Interviewer: The target is an acetyltransferase (GNAT) family protein from Bacillota.

Target sequence: MIIKENIKIEDFNVHGFDKVYSVYKRSEDFLSLGPEPYASREMVLSDIEYSKRNGGCYCTICCDNGVIGIIDFIPDMYEKQRGDAYINLIMIKEEYRNKNIGKTVIKIIEEWLNKEYRITNVFISVQENNTKGISFWVSLGYEVISKPELQDDGTLVLHMRKYI

Starting binder: MTYRPRSSDDDDVRNPNGYNIIGLLFLAIDLLLEAGGSEEALLEAYAHLVEQLTPEQIERYLTPEQRALMEKYKRRYEEVQAAKARAQ

The predicted pose of the binder on its target:
């Protein structure tokens, strides 16, 4: 789907299911901040189902060594507002972090959303206890737009937005 | 790294982690059909979902065609596991 800077962002392919599951296994430090701390194949299926139900693009992030992450996003009409997109989830395998790959992927997606969908606002949500995640999004120019909100699963969430 | 929302539906058959087992089973069947039944990790996910259903739930929620697919993929999963055991 998108190729830039030796990074490919492609729609999920069923033959890559095991590789996607491996991304979740290598992201348990992030998963441990939420109500389901261990990766499972059901978790992967649940995230794909959620994406399909909400009009999302569930994608793999690939480089020379294969699948290193996933990104799932709603490319337009977030909460029925034209020009609004939402990033459901981004995860990079633990061993590929601290190389600016996550930031590069988000910038690629933002540029693509603006060009292809004329998106002007991108929204995300991050768990309040996810200090590294909050710092990541702030470093990309996202701003907190809400008080902590309790979700049905018991987690406290901050909503953030960037005008692009 | 963003917040992961949980899938939820009032008419679901849910496991202890809150996943809709029937909904995920149908997705797993669709993905296996698309993949030609060959993806081991997907077969394993499918087998685990089936194990969480009672015979009454299988009868209630699955058509005879879906039950036939269930048996097909169960056999395929067992074949893959047996092949792995021989390679050890």
């Amino acid at each position: 789907m998108i190729i830039k800077e030796n990074i490919k962002i492609e729609d999920f392919n069923v033959h890559g299911f095991d590789k996607v599951y491996s991304v979740y296994k290598r992201s348990e430090d992030f998963l441990s901040l939420g109500p389901e701390p261990y990766a499972s194949r059901e978790m992967v299926l649940s995230d794909i189902e959620y994406s399909k139900r909400n009009g999302g693009c569930y994608c793999t992030i690939c480089c020379d060594n294969g699948v290193i992450g996933i990104i799932d996003f709603i490319p337009d009409m977030y909460e029925k507002q034209r020009g609004d997109a939402y990033i459901n989830l981004i995860m990079i395998k633990e061993e590929y972090r601290n190389k600016n790959i996550g930031k590069t992927v988000i910038k690629i997606i933002e540029e693509w959303l603006n060009k292809e969908y004329r998106i002007t606002n991108v929204f995300i949500s991050v768990q309040e206890n996810n200090t590294k995640g909050i710092s990541f999004w702030v470093s990309l120019g996202y701003e907190v737009i809400s008080k902590p909100e309790l979700q049905d699963d018991g987690t406290l969430v901050l909503h953030m937005r960037k005008y692009i | 790294m963003t917040y992961r929302p949980r899938s939820s539906d009032d008419d679901d058959v849910r496991n202890p982690n809150g996943y809709n087992i029937i909904g995920l089973l149908f997705l797993a069947i669709d993905l296996l059909l698309e993949a030609g039944g060959s993806e081991e990790a997907l077969l394993e996910a499918y087998a685990h979902l089936v194990e969480q259903l009672t015979p009454e739930q299988i009868e209630r929620y699955l058509t005879p065609e879906q039950r036939a697919l269930m048996e097909k993929y169960k056999r395929r999963y067992e074949e893959v596991q047996a092949a792995k055991a021989r390679a050890q």

Designer: None of these binders has been made or tested, and all structures and binding effects are predictions.

Interviewer: The first candidate changes the binder's Glu39 to Ile and Ala45 to Gly. They rest against the target's His15 and Arg41, respectively.

Designer: The calculation has no real preference, so the baseline stays. Both new residues only graze the target, and the binder's Met1 and Tyr3 lose backbone hydrogen bonds, apparently at little net cost.

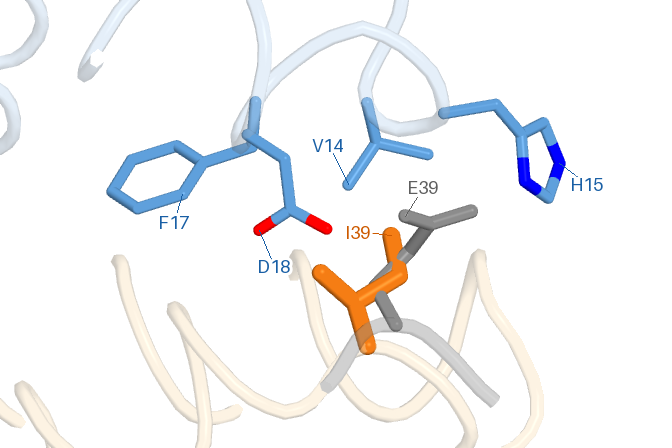
Glu39 to Ile near the target's Val14, His15 and Phe17, with the old side chain gray, the new one orange and target residues blue. These views use one predicted model apiece and draw its polar contacts as dashes; the text counts only contacts that most of the models share.

Interviewer: What about Leu24 to Ala with Ala45 to Ser? Leu24, in the binder's first helix, touches the target's Glu42, Leu45 and Ser46.

Designer: This is more likely to bind, by the model, and becomes the baseline. Ala24 keeps the target's Leu45 and Ser46, while Ser45 makes only light contact. The binder's Thr2 and Tyr19 lose hydrogen bonds, but its Asn20 gains one and its Ala28 and Leu31 add packing. A smaller residue 24 may let the helix settle closer.

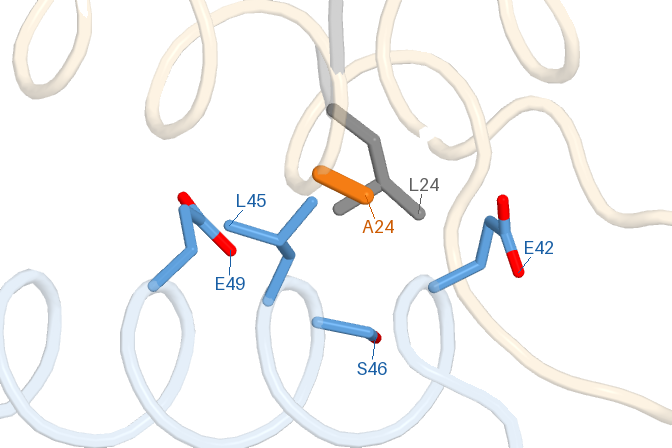
Leu24 to Ala beside the target's Glu42, Leu45 and Ser46.

Interviewer: Next come Arg4 to Lys, Tyr19 to Phe, Glu39 to Asn and Leu42 to Phe. The originals contact the target's Tyr50, Glu42, His15 and Phe17, in that order.

Designer: The calculation strongly disfavors them and finds no reliable binding arrangement. A rigid ring at 42 might crowd the target's Phe17, but any of the substitutions could contribute.

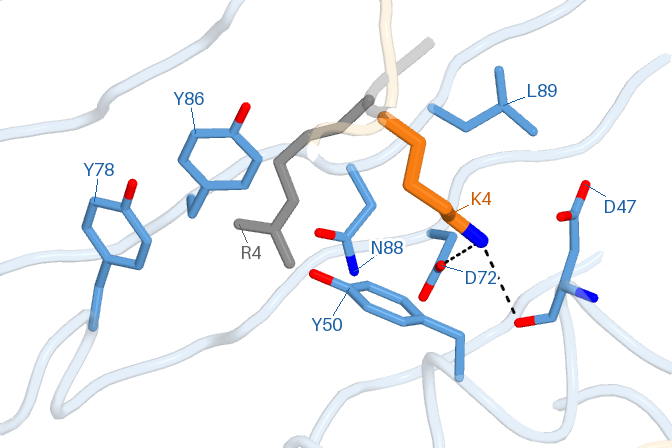
Arg4 to Lys near the target's Asp47, Tyr50 and Tyr86.

Interviewer: And Tyr3 to Gln, Pro5 to Leu and Gly23 to Ala? Tyr3 lies against the target's Phe30 and Leu89, Pro5 meets its Gln151 and Asp153, and Gly23 brushes its Glu49.

Designer: Binding is far less likely, by the model, which cannot place the binder with confidence. Losing an aromatic ring and a stiff proline may loosen the N-terminal tail.

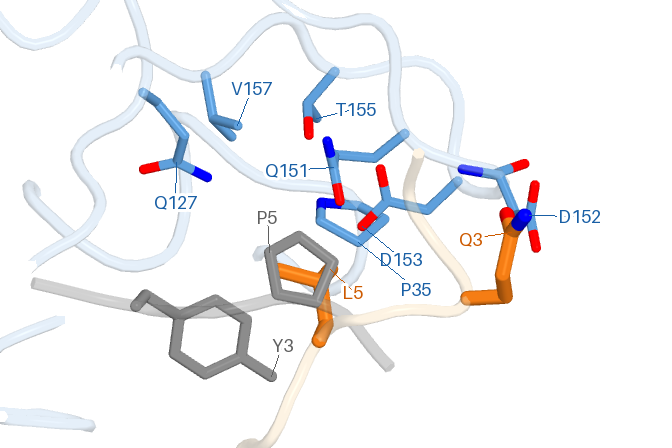
Tyr3 to Gln and Pro5 to Leu, overlaid on the earlier pose, near the target's Gln127, Gln151 and Asp153.

Interviewer: Take Leu31 to Lys, Ala35 to Val and Leu42 to Ala. These cover the target's Phe12, Val14 and Phe17.

Designer: They are heavily disfavored, with no dependable pose. That patch is hydrophobic, so adding a charge and shortening a leucine probably suit it poorly.

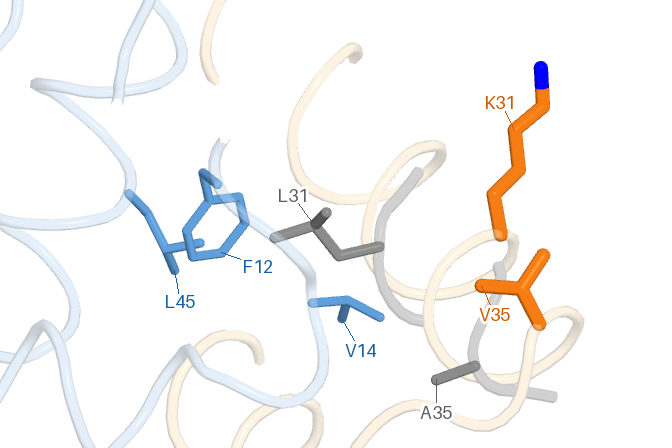
Leu31 to Lys and Ala35 to Val, overlaid on the earlier pose, by the target's Phe12 and Val14.

Interviewer: Now Arg6 to Met, Asn17 to Thr, Ala24 to Pro and Ala41 to Ile. Arg6 pairs with the target's Glu49 but sits near its like-charged Arg53. The others touch its Glu36, Leu45 and Phe17, respectively.

Designer: By the model, this candidate is much less likely to bind, and its placement is uncertain. Proline lacks the backbone hydrogen a helix needs, making it one suspect.

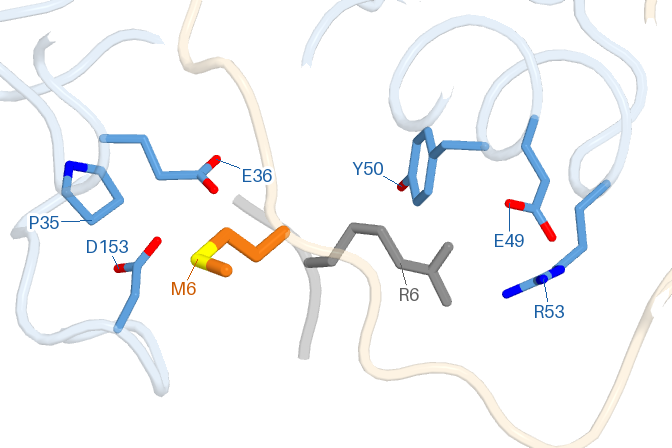
Arg6 to Met near the target's Glu49, Tyr50 and Arg53.

Interviewer: How about Thr2 to Met, Tyr19 to Asn, Asn20 to Thr and Gly23 to Arg? Thr2 and Asn20 hydrogen-bond to the target's Trp137 and Ser46, Tyr19 meets its Glu42, and Gly23 skims its Glu49.

Designer: The calculation disfavors this sharply, and no clear complex emerges. Methionine lacks threonine's hydroxyl, and arginine may not fit where glycine sat.

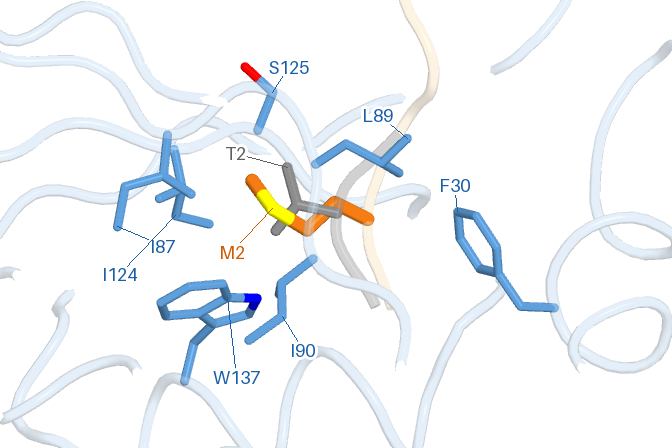
Thr2 to Met near the target's Leu89, Ile90 and Trp137.

Interviewer: Consider Arg6 to Lys, Ser8 to Asn, Asn17 to Ile and Ala28 to Val. In order, they border the target's Glu49, Asp152, Glu36 and Leu45.

Designer: Modelled binding becomes far less likely, with no trustworthy pose. Lysine keeps the charge, so I suspect the branched residues at 17 and 28, without proof.

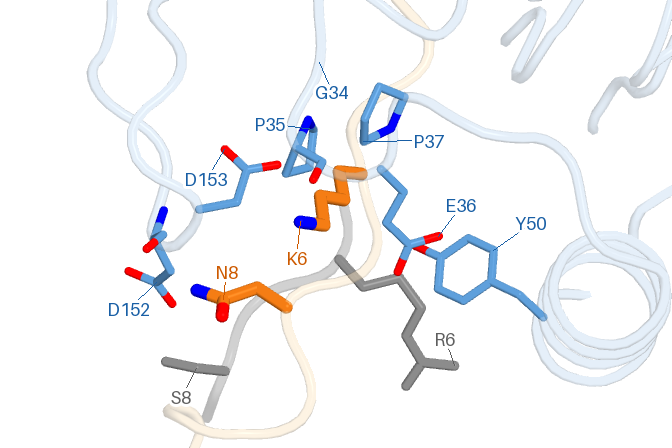
Arg6 to Lys and Ser8 to Asn, overlaid on the earlier pose, near the target's Glu36, Tyr50 and Asp152.

Interviewer: What of Arg4 to Met and Ser7 to Glu? Arg4 hydrogen-bonds to the target's Tyr50 and leans on its Tyr86, while Ser7 grazes its Asp152.

Designer: The calculation rates it about level, and neither is kept. Met4 nestles against the target's Asp47, Asn88 and Leu89, and Glu7 brushes its Arg53. Packing by a long side chain may compensate for the lost hydrogen bond.

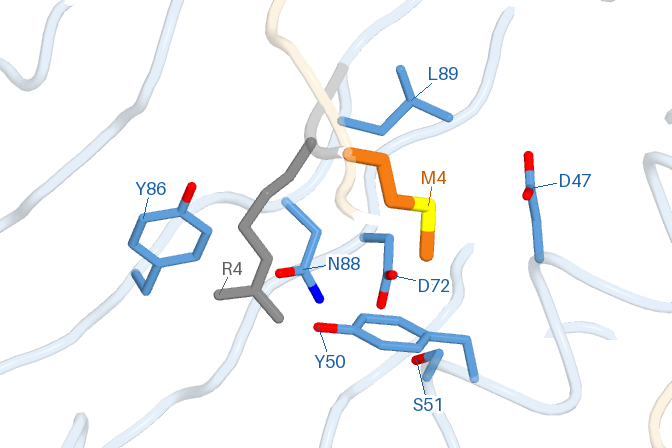
Arg4 to Met among the target's Asp47, Asn88 and Leu89.

Interviewer: Then Met1 to Phe, Ala41 to Val and Ser45 to Gly. Met1's backbone bonds to the target's Ile90 and Asn130, and the other two lie by its Phe17.

Designer: This is strongly disfavored, and the model settles on no pose. Gly45 was tolerated earlier, which points tentatively to the added bulk at 1 or 41.

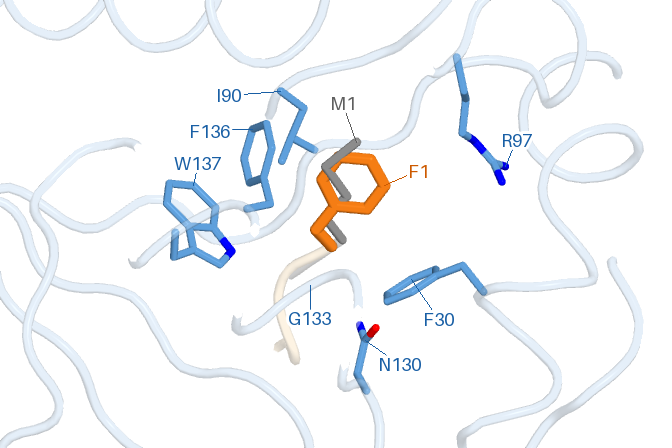
Met1 to Phe near the target's Ile90, Asn130 and Trp137.

Interviewer: And Leu27 to Phe with Leu31 to Phe? Leu27 touches the target's Leu45, Ile48, Glu49 and Lys52, and Leu31 its Phe12 and Val14.

Designer: The pair is much less likely to bind, by the model, and has no convincing placement. Both stay hydrophobic, so size or shape is the probable trouble.

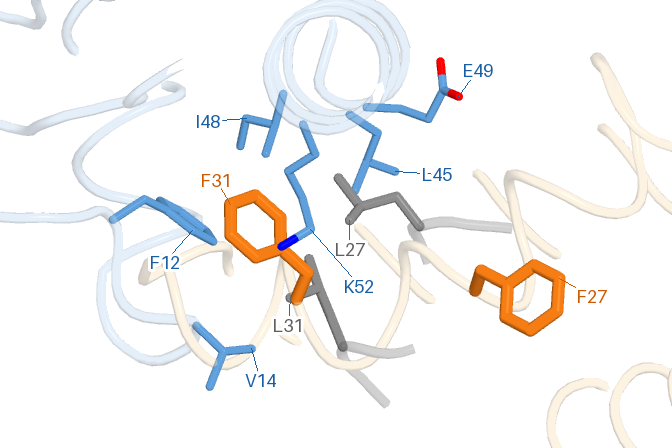
Leu27 to Phe and Leu31 to Phe, overlaid on the earlier pose, by the target's Phe12, Val14 and Leu45.

Interviewer: Next are Ser8 to Thr, Asn17 to Gly and Leu49 to Arg. Ser8 skims the target's Asp152, while the others meet its Glu36 and Glu42.

Designer: The calculation disfavors them severely, leaving the pose unresolved. Arginine might seem to suit a glutamate, but it could disturb the binder's own packing, and glycine could slacken the loop.

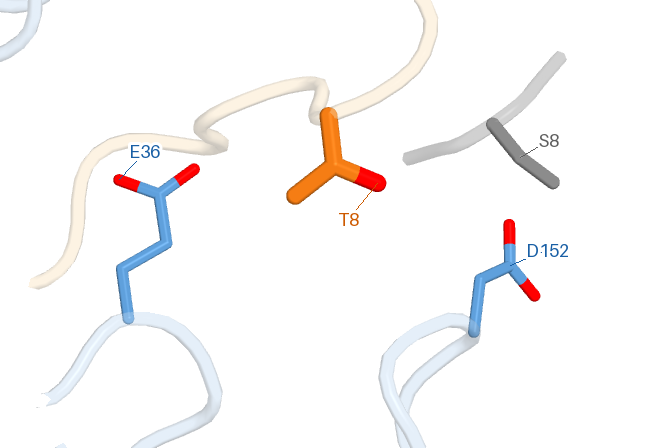
Ser8 to Thr, overlaid on the earlier pose, near the target's Glu36 and Asp152.

Interviewer: What about Arg6 to Val, Leu27 to Val, Asp30 to Glu and Glu39 to Asp? Arg6 sits by the target's Glu49 and Arg53, Leu27 reaches from its Leu45 to its Lys52, and Glu39 bonds to its His15. Asp30 has no lasting contact.

Designer: The calculation favors this set, and it becomes the baseline. Val6 meets the target's Glu36, and Asp39 grazes its Val14. Val27 keeps the target's Leu45, Ile48 and Glu49 but leaves its Lys52, which now forms a salt bridge with the longer Glu30. That bridge and relief of repulsion at 6 may both help.

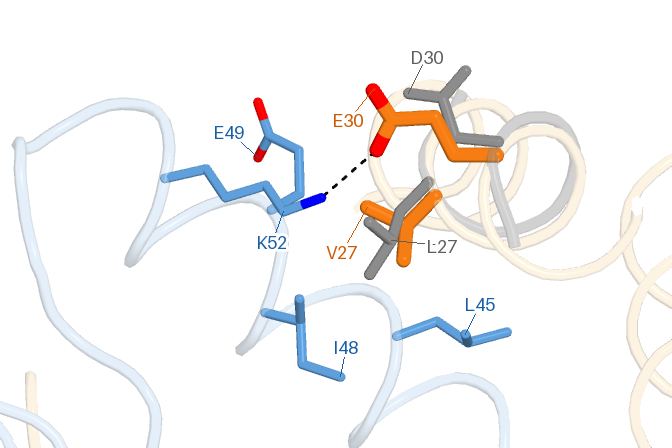
Leu27 to Val and Asp30 to Glu beside the target's Leu45, Ile48, Glu49 and Lys52.

Interviewer: Now Tyr3 to Lys, Arg4 to Trp, Tyr19 to Asn and Asn20 to Thr. Tyr3 rests on the target's Gln127, Arg4 brushes its Asp47 and Leu89, and the loop pair bond to its Glu36 and Ser46.

Designer: By the model, binding is far less likely. The binder shifts, Asn19 loses steady contact, the other new residues make only glancing contact, and Met1 loses its hold on the target's Arg97 and Trp137. The tail and loop appear to be anchors.

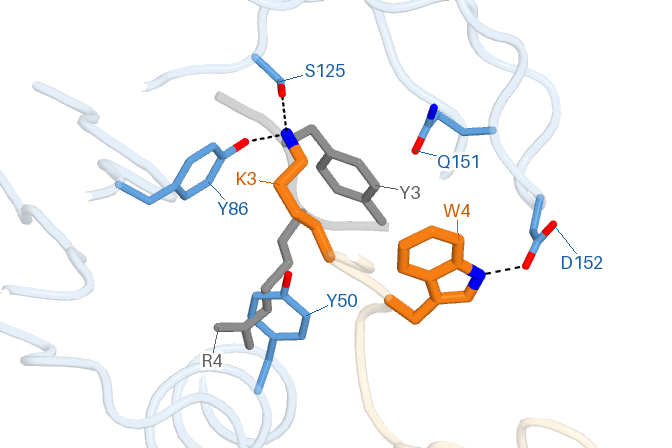
Tyr3 to Lys and Arg4 to Trp, with the old binder overlaid on the new pose, near the target's Tyr50, Tyr86 and Ser125.

Interviewer: And Asp39 to Gln, Leu42 to Gln and Ser45 to Gln? Asp39 grazes the target's Val14, Leu42 lies on its Phe17, and Ser45 lightly touches its Phe17 and Glu42.

Designer: They are heavily disfavored, with no credible pose. Every candidate replacing Leu42 has fared badly, suggesting that the target's Phe17 prefers leucine, though that substitution never comes alone.

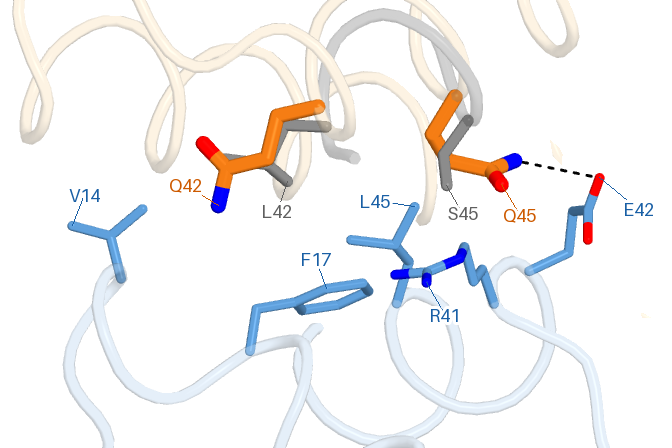
Ser45 to Gln and Leu42 to Gln near the target's Phe17, Arg41 and Glu42.

Interviewer: Take Met1 to Gln, Arg14 to Leu, Asn20 to Leu and Asp39 to Ser. Met1 contacts the target's Phe30, Arg97 and Trp137, Asn20 its Ser46, and Asp39 faintly its Val14. Arg14 has no steady partner.

Designer: This is much less likely to bind, by the model, which offers no firm placement. Polar glutamine may suit Met1's aromatic surroundings poorly, and leucine may reshape the loop at 20.

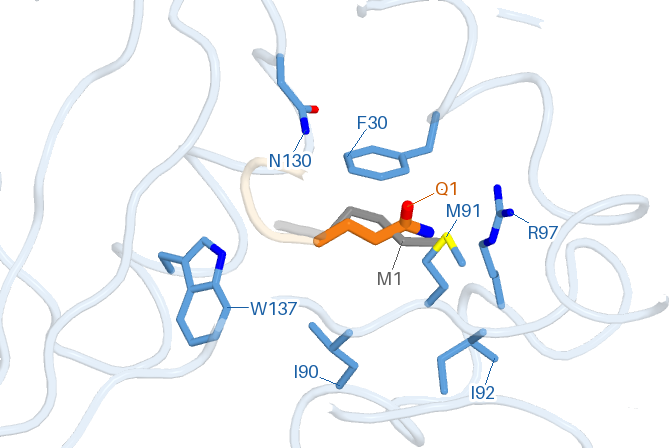
Met1 to Gln near the target's Phe30, Arg97 and Trp137.

Interviewer: How about Arg4 to Ile, Pro5 to Thr, Asn17 to His and Ala41 to Leu? The first three brush the target's Asp47, Tyr50 and Glu36, respectively, and Ala41 meets its Phe17.

Designer: The calculation strongly disfavors it. His17 packs against the target's Glu36, and Leu41 adds its Asp18 and Arg41, but the pose moves, Ile4 and Thr5 hold nothing steadily, and Met1 and Tyr3 lose contacts. Local gains apparently cannot repay a dislodged tail.

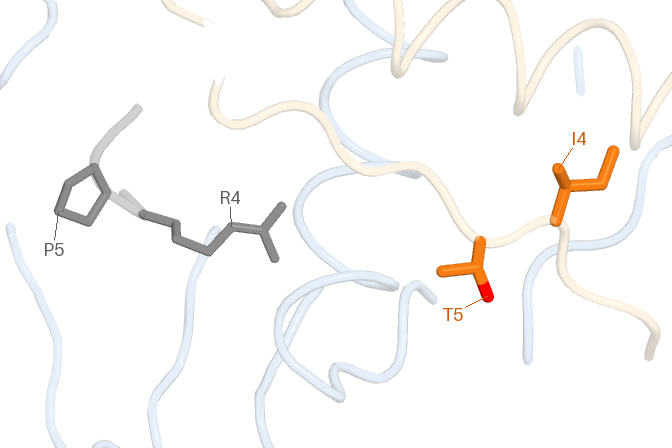
Arg4 to Ile and Pro5 to Thr, with the old binder overlaid on the new pose and no target residue close enough to draw.

Interviewer: And Val6 to Arg, Phe26 to Lys and Asp39 to Met? Val6 touches the target's Glu36, Asp39 grazes its Val14, and Phe26 has no steady partner.

Designer: This is more likely to bind, by the model, and all are kept. The restored Arg6 now forms a salt bridge with the target's Glu36 and lies against its Asp153, while Met39 packs against its Val14. Lys26 stays out of the interface. The binder's Met1 gains the target's Phe136, and its Ser45 bonds to the target's Glu42. Better matching of charge and hydrophobicity probably helps, though the credit cannot be divided.

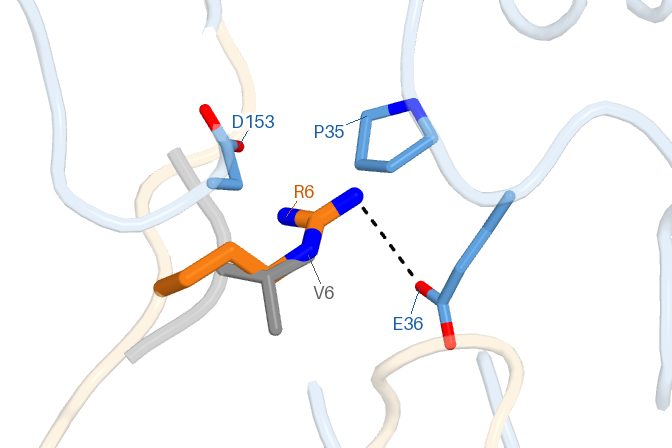
Val6 to Arg beside the target's Pro35, Glu36 and Asp153.

Interviewer: Which design is best overall?

Designer: That one, which the calculation favors far above the start, with a confidently predicted interface. It carries Ala24, Lys26, Val27, Glu30, Met39 and Ser45.

Final binder: MTYRPRSSDDDDVRNPNGYNIIGALKVAIELLLEAGGSMEALLESYAHLVEQLTPEQIERYLTPEQRALMEKYKRRYEEVQAAKARAQ

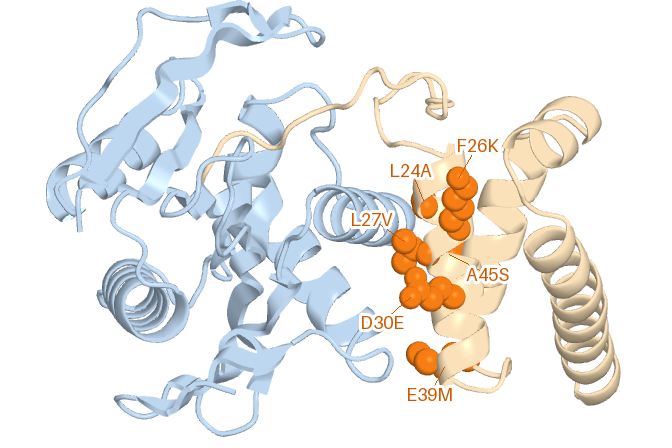
The final complex, with the target pale blue, the binder pale orange and side chains that differ from the start as orange spheres.

Interviewer: What does this target want from a binder?

Designer: The predictions favor keeping the tail's Met1, Thr2 and Tyr3, which hydrogen-bond to the target's backbone at Ile90, Asn88 and Ser125. They favor a long side chain at 4, Pro5, and an intact loop with Asn17, Tyr19 and Asn20.

On the helices, they favor compact Ala24 and Val27 against the target's Leu45, and nonpolar Leu31, Ala35, Met39, Ala41 and Leu42 over its Phe12, Val14 and Phe17. Among polar partners, Glu30 suits the target's Lys52, Ser45 and His48 its Glu42, and Arg6 its Glu36, although Val6 also appears in a favored candidate.

They disfavor candidates with aromatic rings at 27, 31 or 42, larger residues at 41, polar residues at 31 or 42, or proline at 24. Since substitutions always come in groups, each single-position preference remains an inference.